A nanobody on the helices of Acb2/Tad1: a walk through the mutants

Our target is the Acb2/Tad1 hairpin domain-containing protein, and the sequence shown may be one domain of it. The binder is a nanobody of 112 residues. Both chains are numbered sequentially from their first residue, so the binder's numbers are not a standard antibody scheme.

Target: MENQHKKIKGYRDLSQQEINLMNKIKQHAEDTGKLLDEVFALRFDQDNDFITDNPNPDNITYDQVQESFRVLSIAKENLQQGYMWAVRSVALPETF

Starting design: EVQLVESGGGLVQAGGSLRLSCVASGITVSDNIMAWYRQPPGNERDWVATILFSTNRYADSVKGRFTVSRDNAKNTLYLQMNSLEPEDTATYYCWDHNTRIWGQGTLVTVSS

This is the structural model for those sequences.
Amino acid sequence: MENQHKKIKGYRDLSQQEINLMNKIKQHAEDTGKLLDEVFALRFDQDNDFITDNPNPDNITYDQVQESFRVLSIAKENLQQGYMWAVRSVALPETF
Amino acid sequence: EVQLVESGGGLVQAGGSLRLSCVASGITVSDNIMAWYRQPPGNERDWVATILFSTNRYADSVKGRFTVSRDNAKNTLYLQMNSLEPEDTATYYCWDHNTRIWGQGTLVTVSS
């Protein structure tokens, strides 16, 4: 019996199709992170006007900018968790 | 208690380089939006660079010369400044978005 111990502990051998799906999920997660950063960047630029006591031309209040940051953080946490579970649904590690 | 402590400033010749550090306590640098600002003598505080979660942003005046980064193990934000010019002379401040606090600043003087 050869090669019985080549498996990485806690992981099963994945098919090529499963590897491809995991990589696709990870790419979508990366793209999602970049999209969220575009929104964070917009809100940071708006907040910077308040920080530097400059007029804000975008018809947005300080309170709205802060609420946007709050809900963006919630979205980021939930999406990160969602992508972790999506990858796990393919990888199916043998241990908890 | 939340503190941001900048260091690494000093006198440097034009064309030179400096790396600024911002050591945080009471907050975690990883996964936070943090920024560098600078205040030239006698002028208003200007935005320099922001570190976001997946990307970084820079003011046009520093693009290609400055790089923001973080070391999560040391809970430290960095600003690498290359090809320094006299107009980069300022007190540099680290800023944390979540707590909206400033550090005390570190002075960078660039001589011609």

Every structure and every verdict on binding here comes from computation, not from an experiment.

Let's look at how the starting design sits. It lies against helices of the target, and its centre is greasy: the binder's Ile33, Ala35, Tyr37, Trp47, Thr50 and Trp95 all gather around the target's Phe44. To one side, CDR2 runs along the target's Asp37, where Phe53, Ser54 and Thr55 each make a backbone hydrogen bond. Around the edge, the binder's Arg57 pairs with Asp45 and its Arg100 pairs with Asp47, both salt bridges. This design is our first template, and each mutant is compared with the template of its moment.

We begin in CDR2 with L52R. In the template, Leu52 rests against the target's Asp37 and Ala41. With arginine there, the modelled interface deteriorates sharply, and the template stays. The model finds no placement for Arg52 that we can trust, so contacts tell us little; a likely reason is that a long, charged side chain suits a spot beside Ala41 poorly.

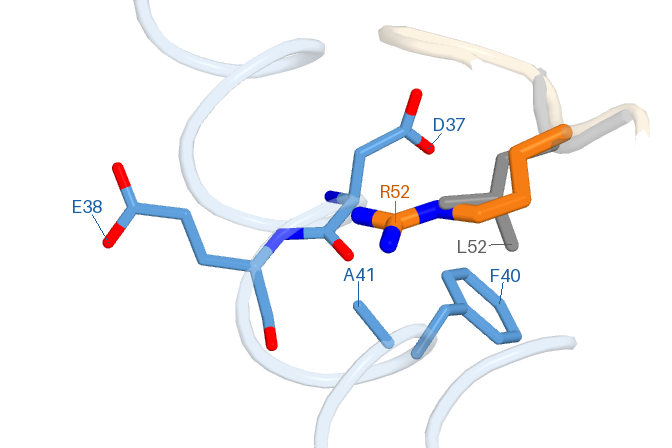
L52R, with the old side chain in gray, the new one in orange and the target's Asp37, Glu38, Phe40 and Ala41 in blue. Throughout, dashed lines are the polar contacts of just the one model drawn; some don't hold up in repeat predictions, and the text doesn't count them.

The next mutation is T99S, in CDR3. Thr99 has no steady contact with the target. The modelled interface improves, and the mutant becomes the template. Yet Ser99 has no steady contact either, so the contacts leave the gain unexplained.

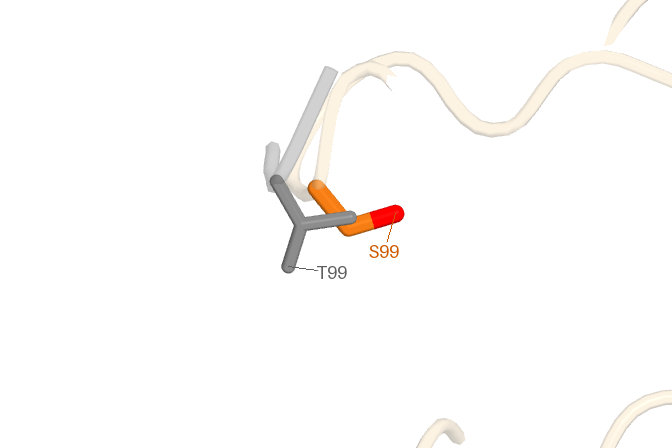
T99S, with no target residue close enough to be drawn.

Staying in CDR3, we take R100K. Arg100 forms a salt bridge with the target's Asp47 and lies against Tyr62. As lysine, the modelled interface deteriorates, and we keep the template. Lys100 holds the salt bridge and adds a hydrogen bond to Gln66, but its contact with Tyr62 is gone. Perhaps arginine's broader, flatter charged group suits a site that offers both an acid and an aromatic ring.

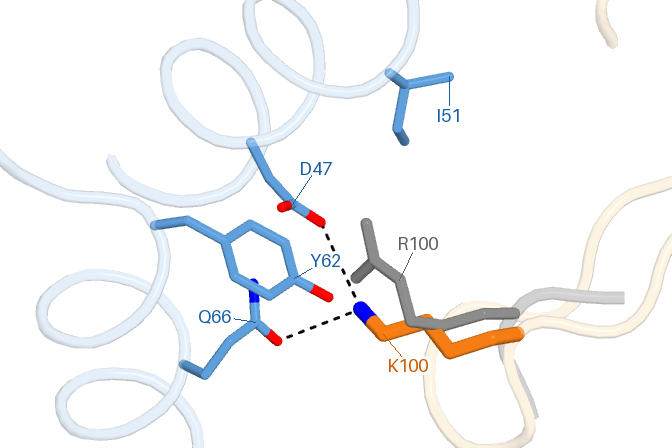
R100K near the target's Asp47, Ile51, Tyr62 and Gln66.

Now W95L, also in CDR3. Trp95 covers the target's Phe44 and Ile51. The mutant's modelled interface deteriorates, so tryptophan remains in the template. Leu95 only grazes Ile51, and Ile33, Ala35 and Tyr37 all lose their contacts with Phe44, despite new backbone hydrogen bonds from Ser30 to Lys76 and Asp31 to Ser73. Leucine is greasy too, but it is smaller and has no aromatic ring, which probably leaves Phe44 less well covered.

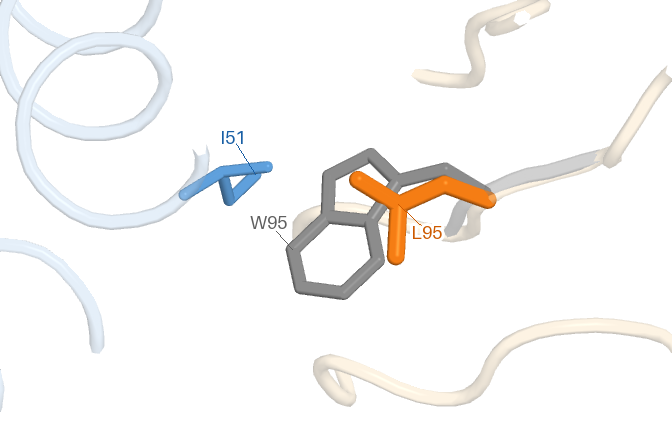
W95L near the target's Ile51, with the old binder laid onto the new pose.

At the neighbouring contact comes H97F. His97 touches the target's Phe69. Here the modelled interface deteriorates badly, and the template is unchanged. On paper Phe97 gains, reaching Phe40, Phe44 and Phe69. But Ile33, Ala35 and Tyr37 let go of Phe44, so the larger ring may be crowding out neighbours that already served that residue.

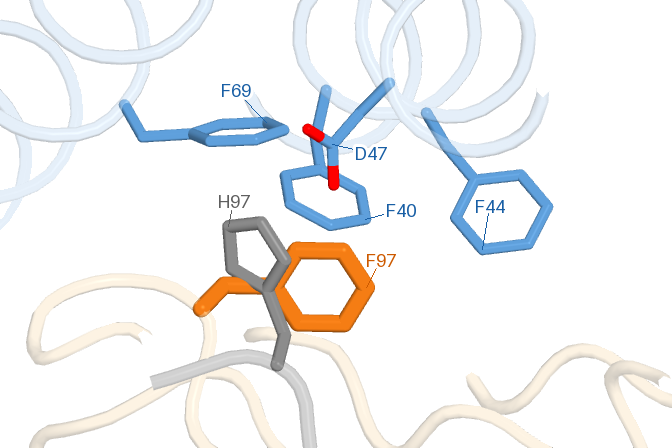
H97F near the target's Phe40, Phe44, Asp47 and Phe69.

The CDR1 mutant I33W asks a similar question of size. Ile33 sits on the target's Phe40 and Phe44. Swapped for tryptophan, it costs the design heavily: the modelled interface deteriorates by a large margin, and isoleucine stays. Trp33 keeps Phe40 but shifts toward Leu72 and Ser73, while Ala35 and Thr50 lose Phe44. The likely trouble is bulk, too much of it for this position.

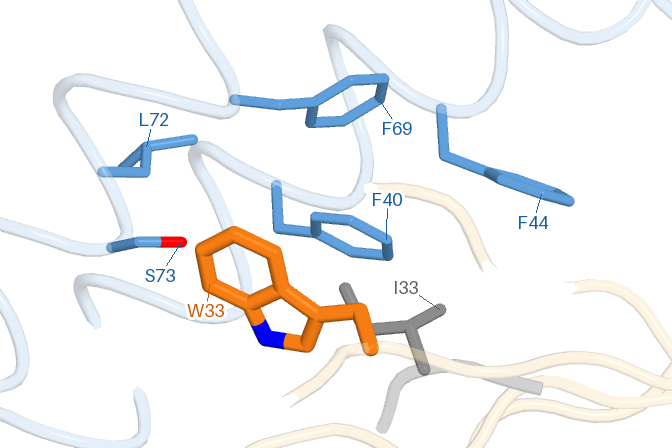
I33W near the target's Phe40, Phe44, Phe69, Leu72 and Ser73.

Back in CDR2, we try F53L. Phe53 makes a backbone hydrogen bond to the target's Asp37, and its side chain lies on Phe40 and Lys76. The modelled interface deteriorates greatly, and the template holds. Leu53 keeps the backbone bond and Lys76 but loses Phe40, and nearby contacts thin out as well. An aromatic ring is probably a better partner for Phe40 than leucine's smaller side chain.

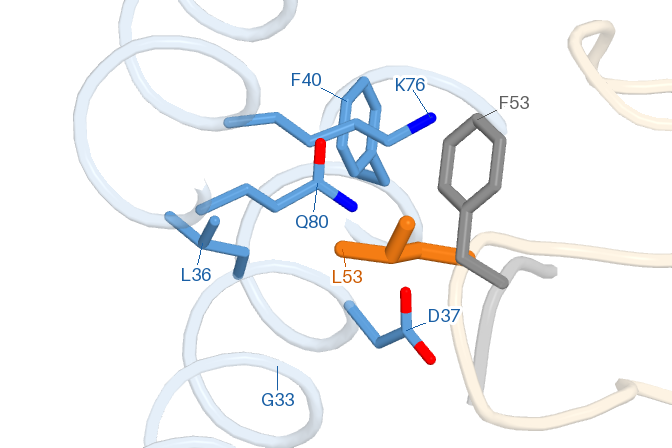
F53L near the target's Gly33, Leu36, Asp37, Phe40, Lys76 and Gln80.

We return to position 97 with H97N. The template's His97 still touches only Phe69 of the target. This time the modelled interface improves, and Asn97 is carried forward. It touches both Phe44 and Phe69, and no other contact is lost. A compact polar side chain may fit between these rings without pushing on its neighbours.

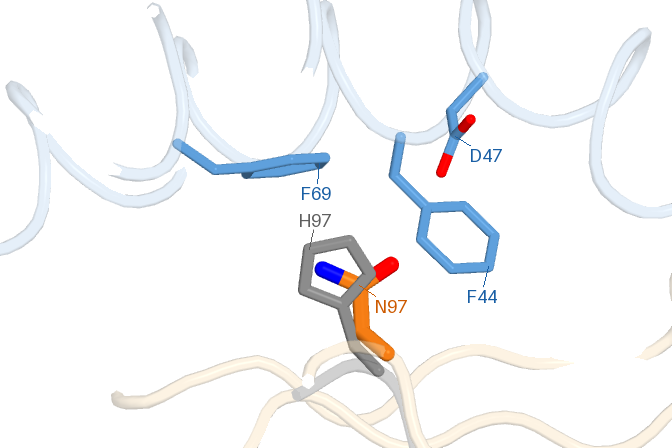
H97N near the target's Phe44, Asp47 and Phe69.

T28I is a quieter case. Thr28, in CDR1, has no steady contact with the target. The modelled interface holds level, and the template keeps its threonine. Ile28 finds no steady contact either, which fits a position that adds little directly.

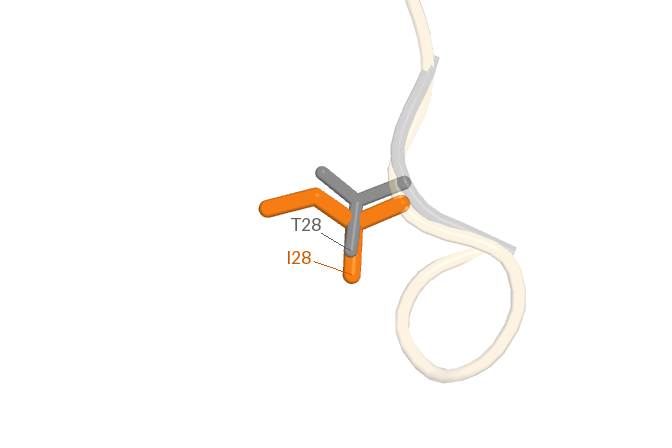
T28I, with no target residue close enough to be drawn.

Next is F53D, at the residue that lies on the target's Phe40 and Lys76 and bonds to Asp37 through its backbone. The modelled interface deteriorates severely, so phenylalanine stays. Asp53 does win a salt bridge with Lys76. Against that, it puts a negative charge close to the negative Asp37 and gives up both the backbone bond and Phe40. Repulsion and the lost ring plausibly outweigh the new pairing.

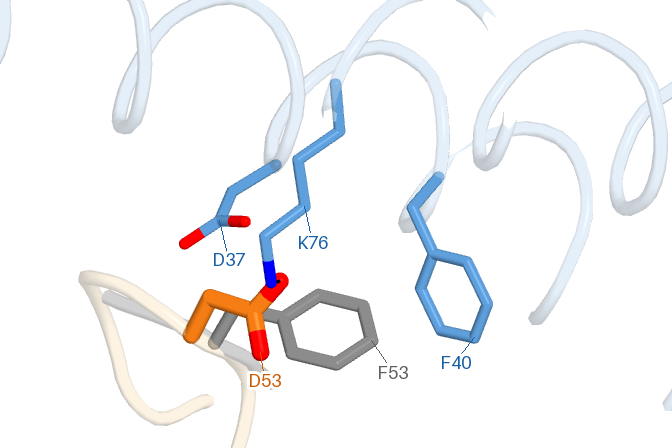
F53D near the target's Asp37, Phe40 and Lys76.

In CDR1, the mutation A35P replaces an alanine that rests on the target's Phe44. The modelled interface deteriorates markedly, and the template is kept. Pro35 still touches Phe44, but Tyr37 loses Thr52, Thr50 loses Phe44 and Leu52 loses Phe40. Proline is rigid, so it may disturb the binder's own shape here, though the contacts alone cannot prove that.

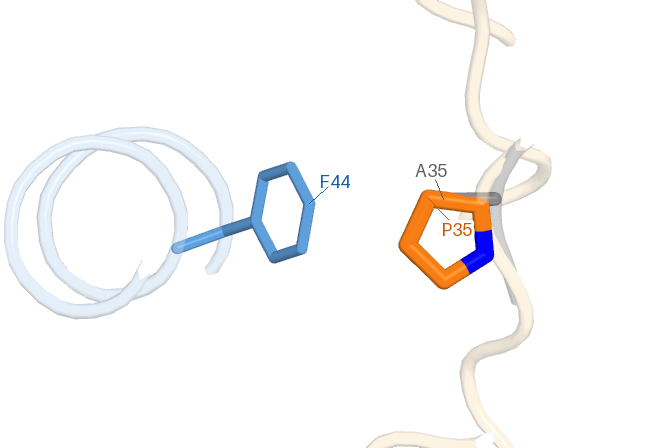
A35P near the target's Phe44.

Then S54Y, in CDR2. Ser54 offers the target one thing, a backbone hydrogen bond to Asp37. With tyrosine, the modelled interface improves, and the mutant becomes the template. Tyr54 retains that bond and spreads its side chain over Glu30, Gly33, Lys34 and Asp37, at the small price of Thr55's packing on Asp37. The probable reason is simple: a large side chain, both aromatic and polar, covers surface that serine left bare.

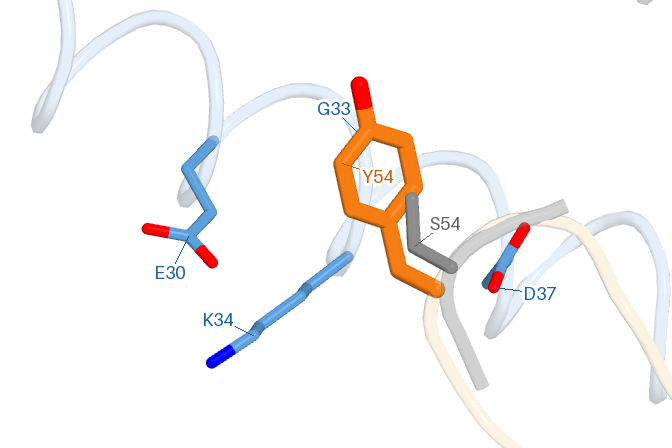
S54Y near the target's Glu30, Gly33, Lys34 and Asp37.

With Tyr54 in place, F53D gets a second hearing. Phe53 has the same contacts as before: Asp37 through the backbone, Phe40 and Lys76 through the side chain. The modelled interface again deteriorates, though less severely than in the earlier background, and the template stands. Asp53 now keeps its backbone bond and pairs with Lys76, but it still crowds Asp37 with like charge and still lacks Phe40. The same explanation seems to apply.

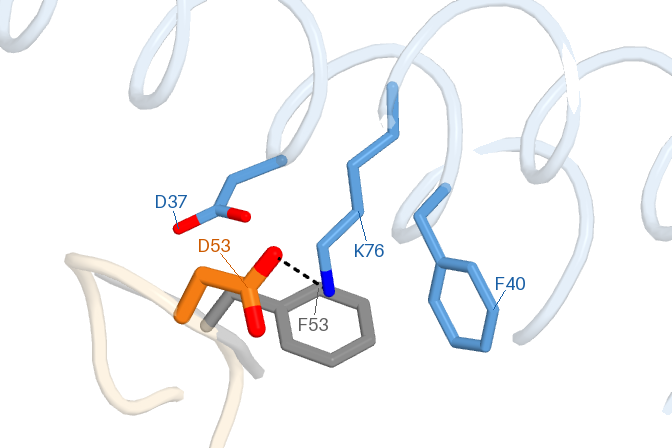
F53D in the newer template, near the target's Asp37, Phe40 and Lys76.

L52V is a gentle trim. Leu52 now touches the target's Asp37, Phe40 and Ala41. The modelled interface deteriorates, and leucine remains. Val52 keeps Asp37 and Phe40 but misses Ala41, so the shorter side chain probably fills the spot less completely.

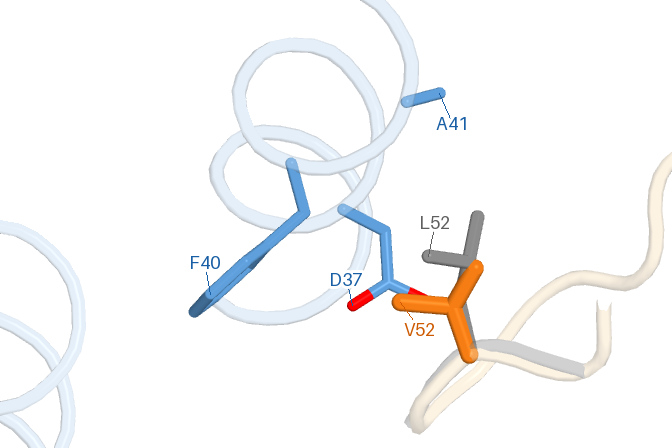
L52V near the target's Asp37, Phe40 and Ala41.

For R100L, recall that Arg100 has its salt bridge with the target's Asp47, and in this template it both hydrogen-bonds to Tyr62 and packs on it. The modelled interface deteriorates drastically, and arginine stays. Leu100 makes no steady contact at all. With no charge, it has nothing to pair with Asp47, which likely accounts for much of the loss.

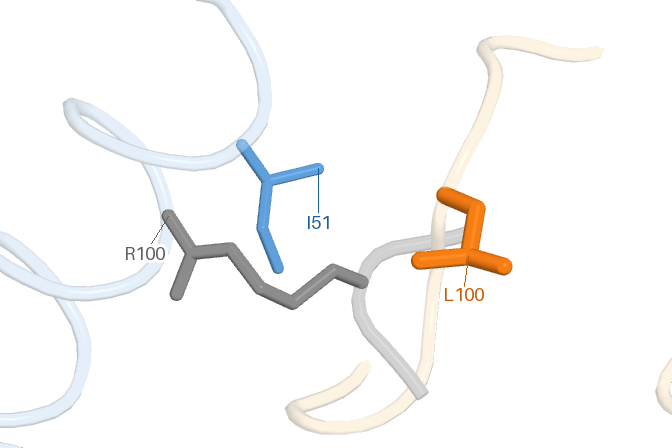
R100L near the target's Ile51, with the old binder laid onto the new pose.

F53P removes the ring from Phe53, and with it the hold on the target's Phe40 and Lys76. The modelled interface deteriorates, leaving the template as it was. Pro53 just grazes Asp37, its backbone bond is gone, and Ile33 and Thr50 lose Phe44. As with leucine and aspartate, the missing aromatic contact with Phe40 is a plausible cause.

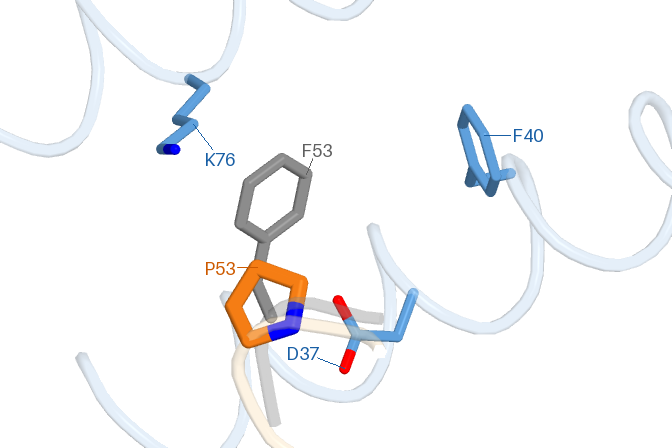
F53P near the target's Asp37, Phe40 and Lys76.

L52N tests polarity at the leucine that touches the target's Asp37, Phe40 and Ala41. The modelled interface deteriorates steeply, and the mutation is not kept. Asn52 touches only Asp37, while Phe53 loses its backbone bond there. A polar side chain is probably a poor match for Phe40 and Ala41.

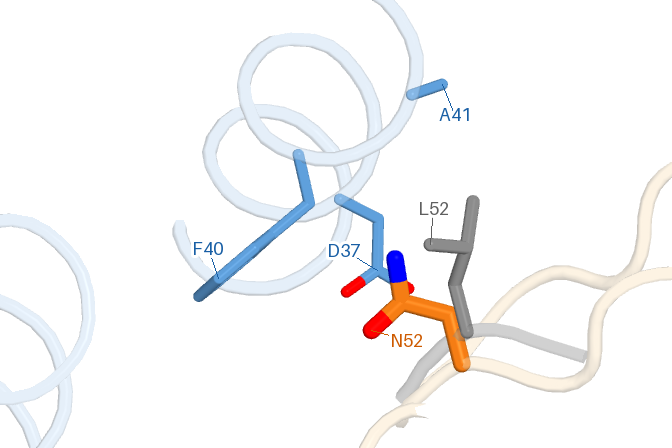
L52N near the target's Asp37, Phe40 and Ala41.

So the best design overall is the template carrying T99S + H97N + S54Y, and its modelled interface is greatly improved over the start.

Final design: EVQLVESGGGLVQAGGSLRLSCVASGITVSDNIMAWYRQPPGNERDWVATILFYTNRYADSVKGRFTVSRDNAKNTLYLQMNSLEPEDTATYYCWDNNSRIWGQGTLVTVSS

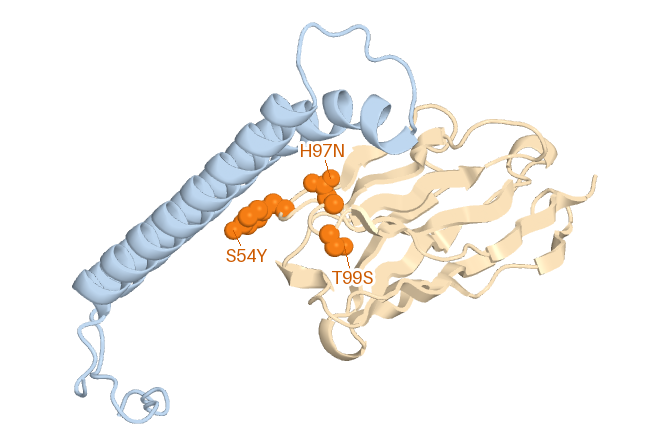
The whole final complex, with the target in pale blue, the binder in pale orange and the side chains that differ from the start as orange spheres.

What does this target want from a binder? The predictions favor a snug, greasy centre over Phe44, with tryptophan at 95 and the modest Ile33 and Ala35 beside it; tryptophan at 33 and proline at 35 both fare badly. At 97, compact, polar asparagine is preferred to histidine, and bulky phenylalanine is best avoided. In CDR2, position 52 wants leucine's full nonpolar size, not a shorter, polar or charged side chain. Position 53 wants an aromatic ring for Phe40, and a negative charge there sits too near Asp37. Position 54 rewards the reach of tyrosine. At 100, arginine serves Asp47 and Tyr62 together; lysine keeps the charge but falls short, and leucine falls further. Serine at 99 helps for reasons the contacts do not show, a useful reminder that a contact list is only part of the prediction.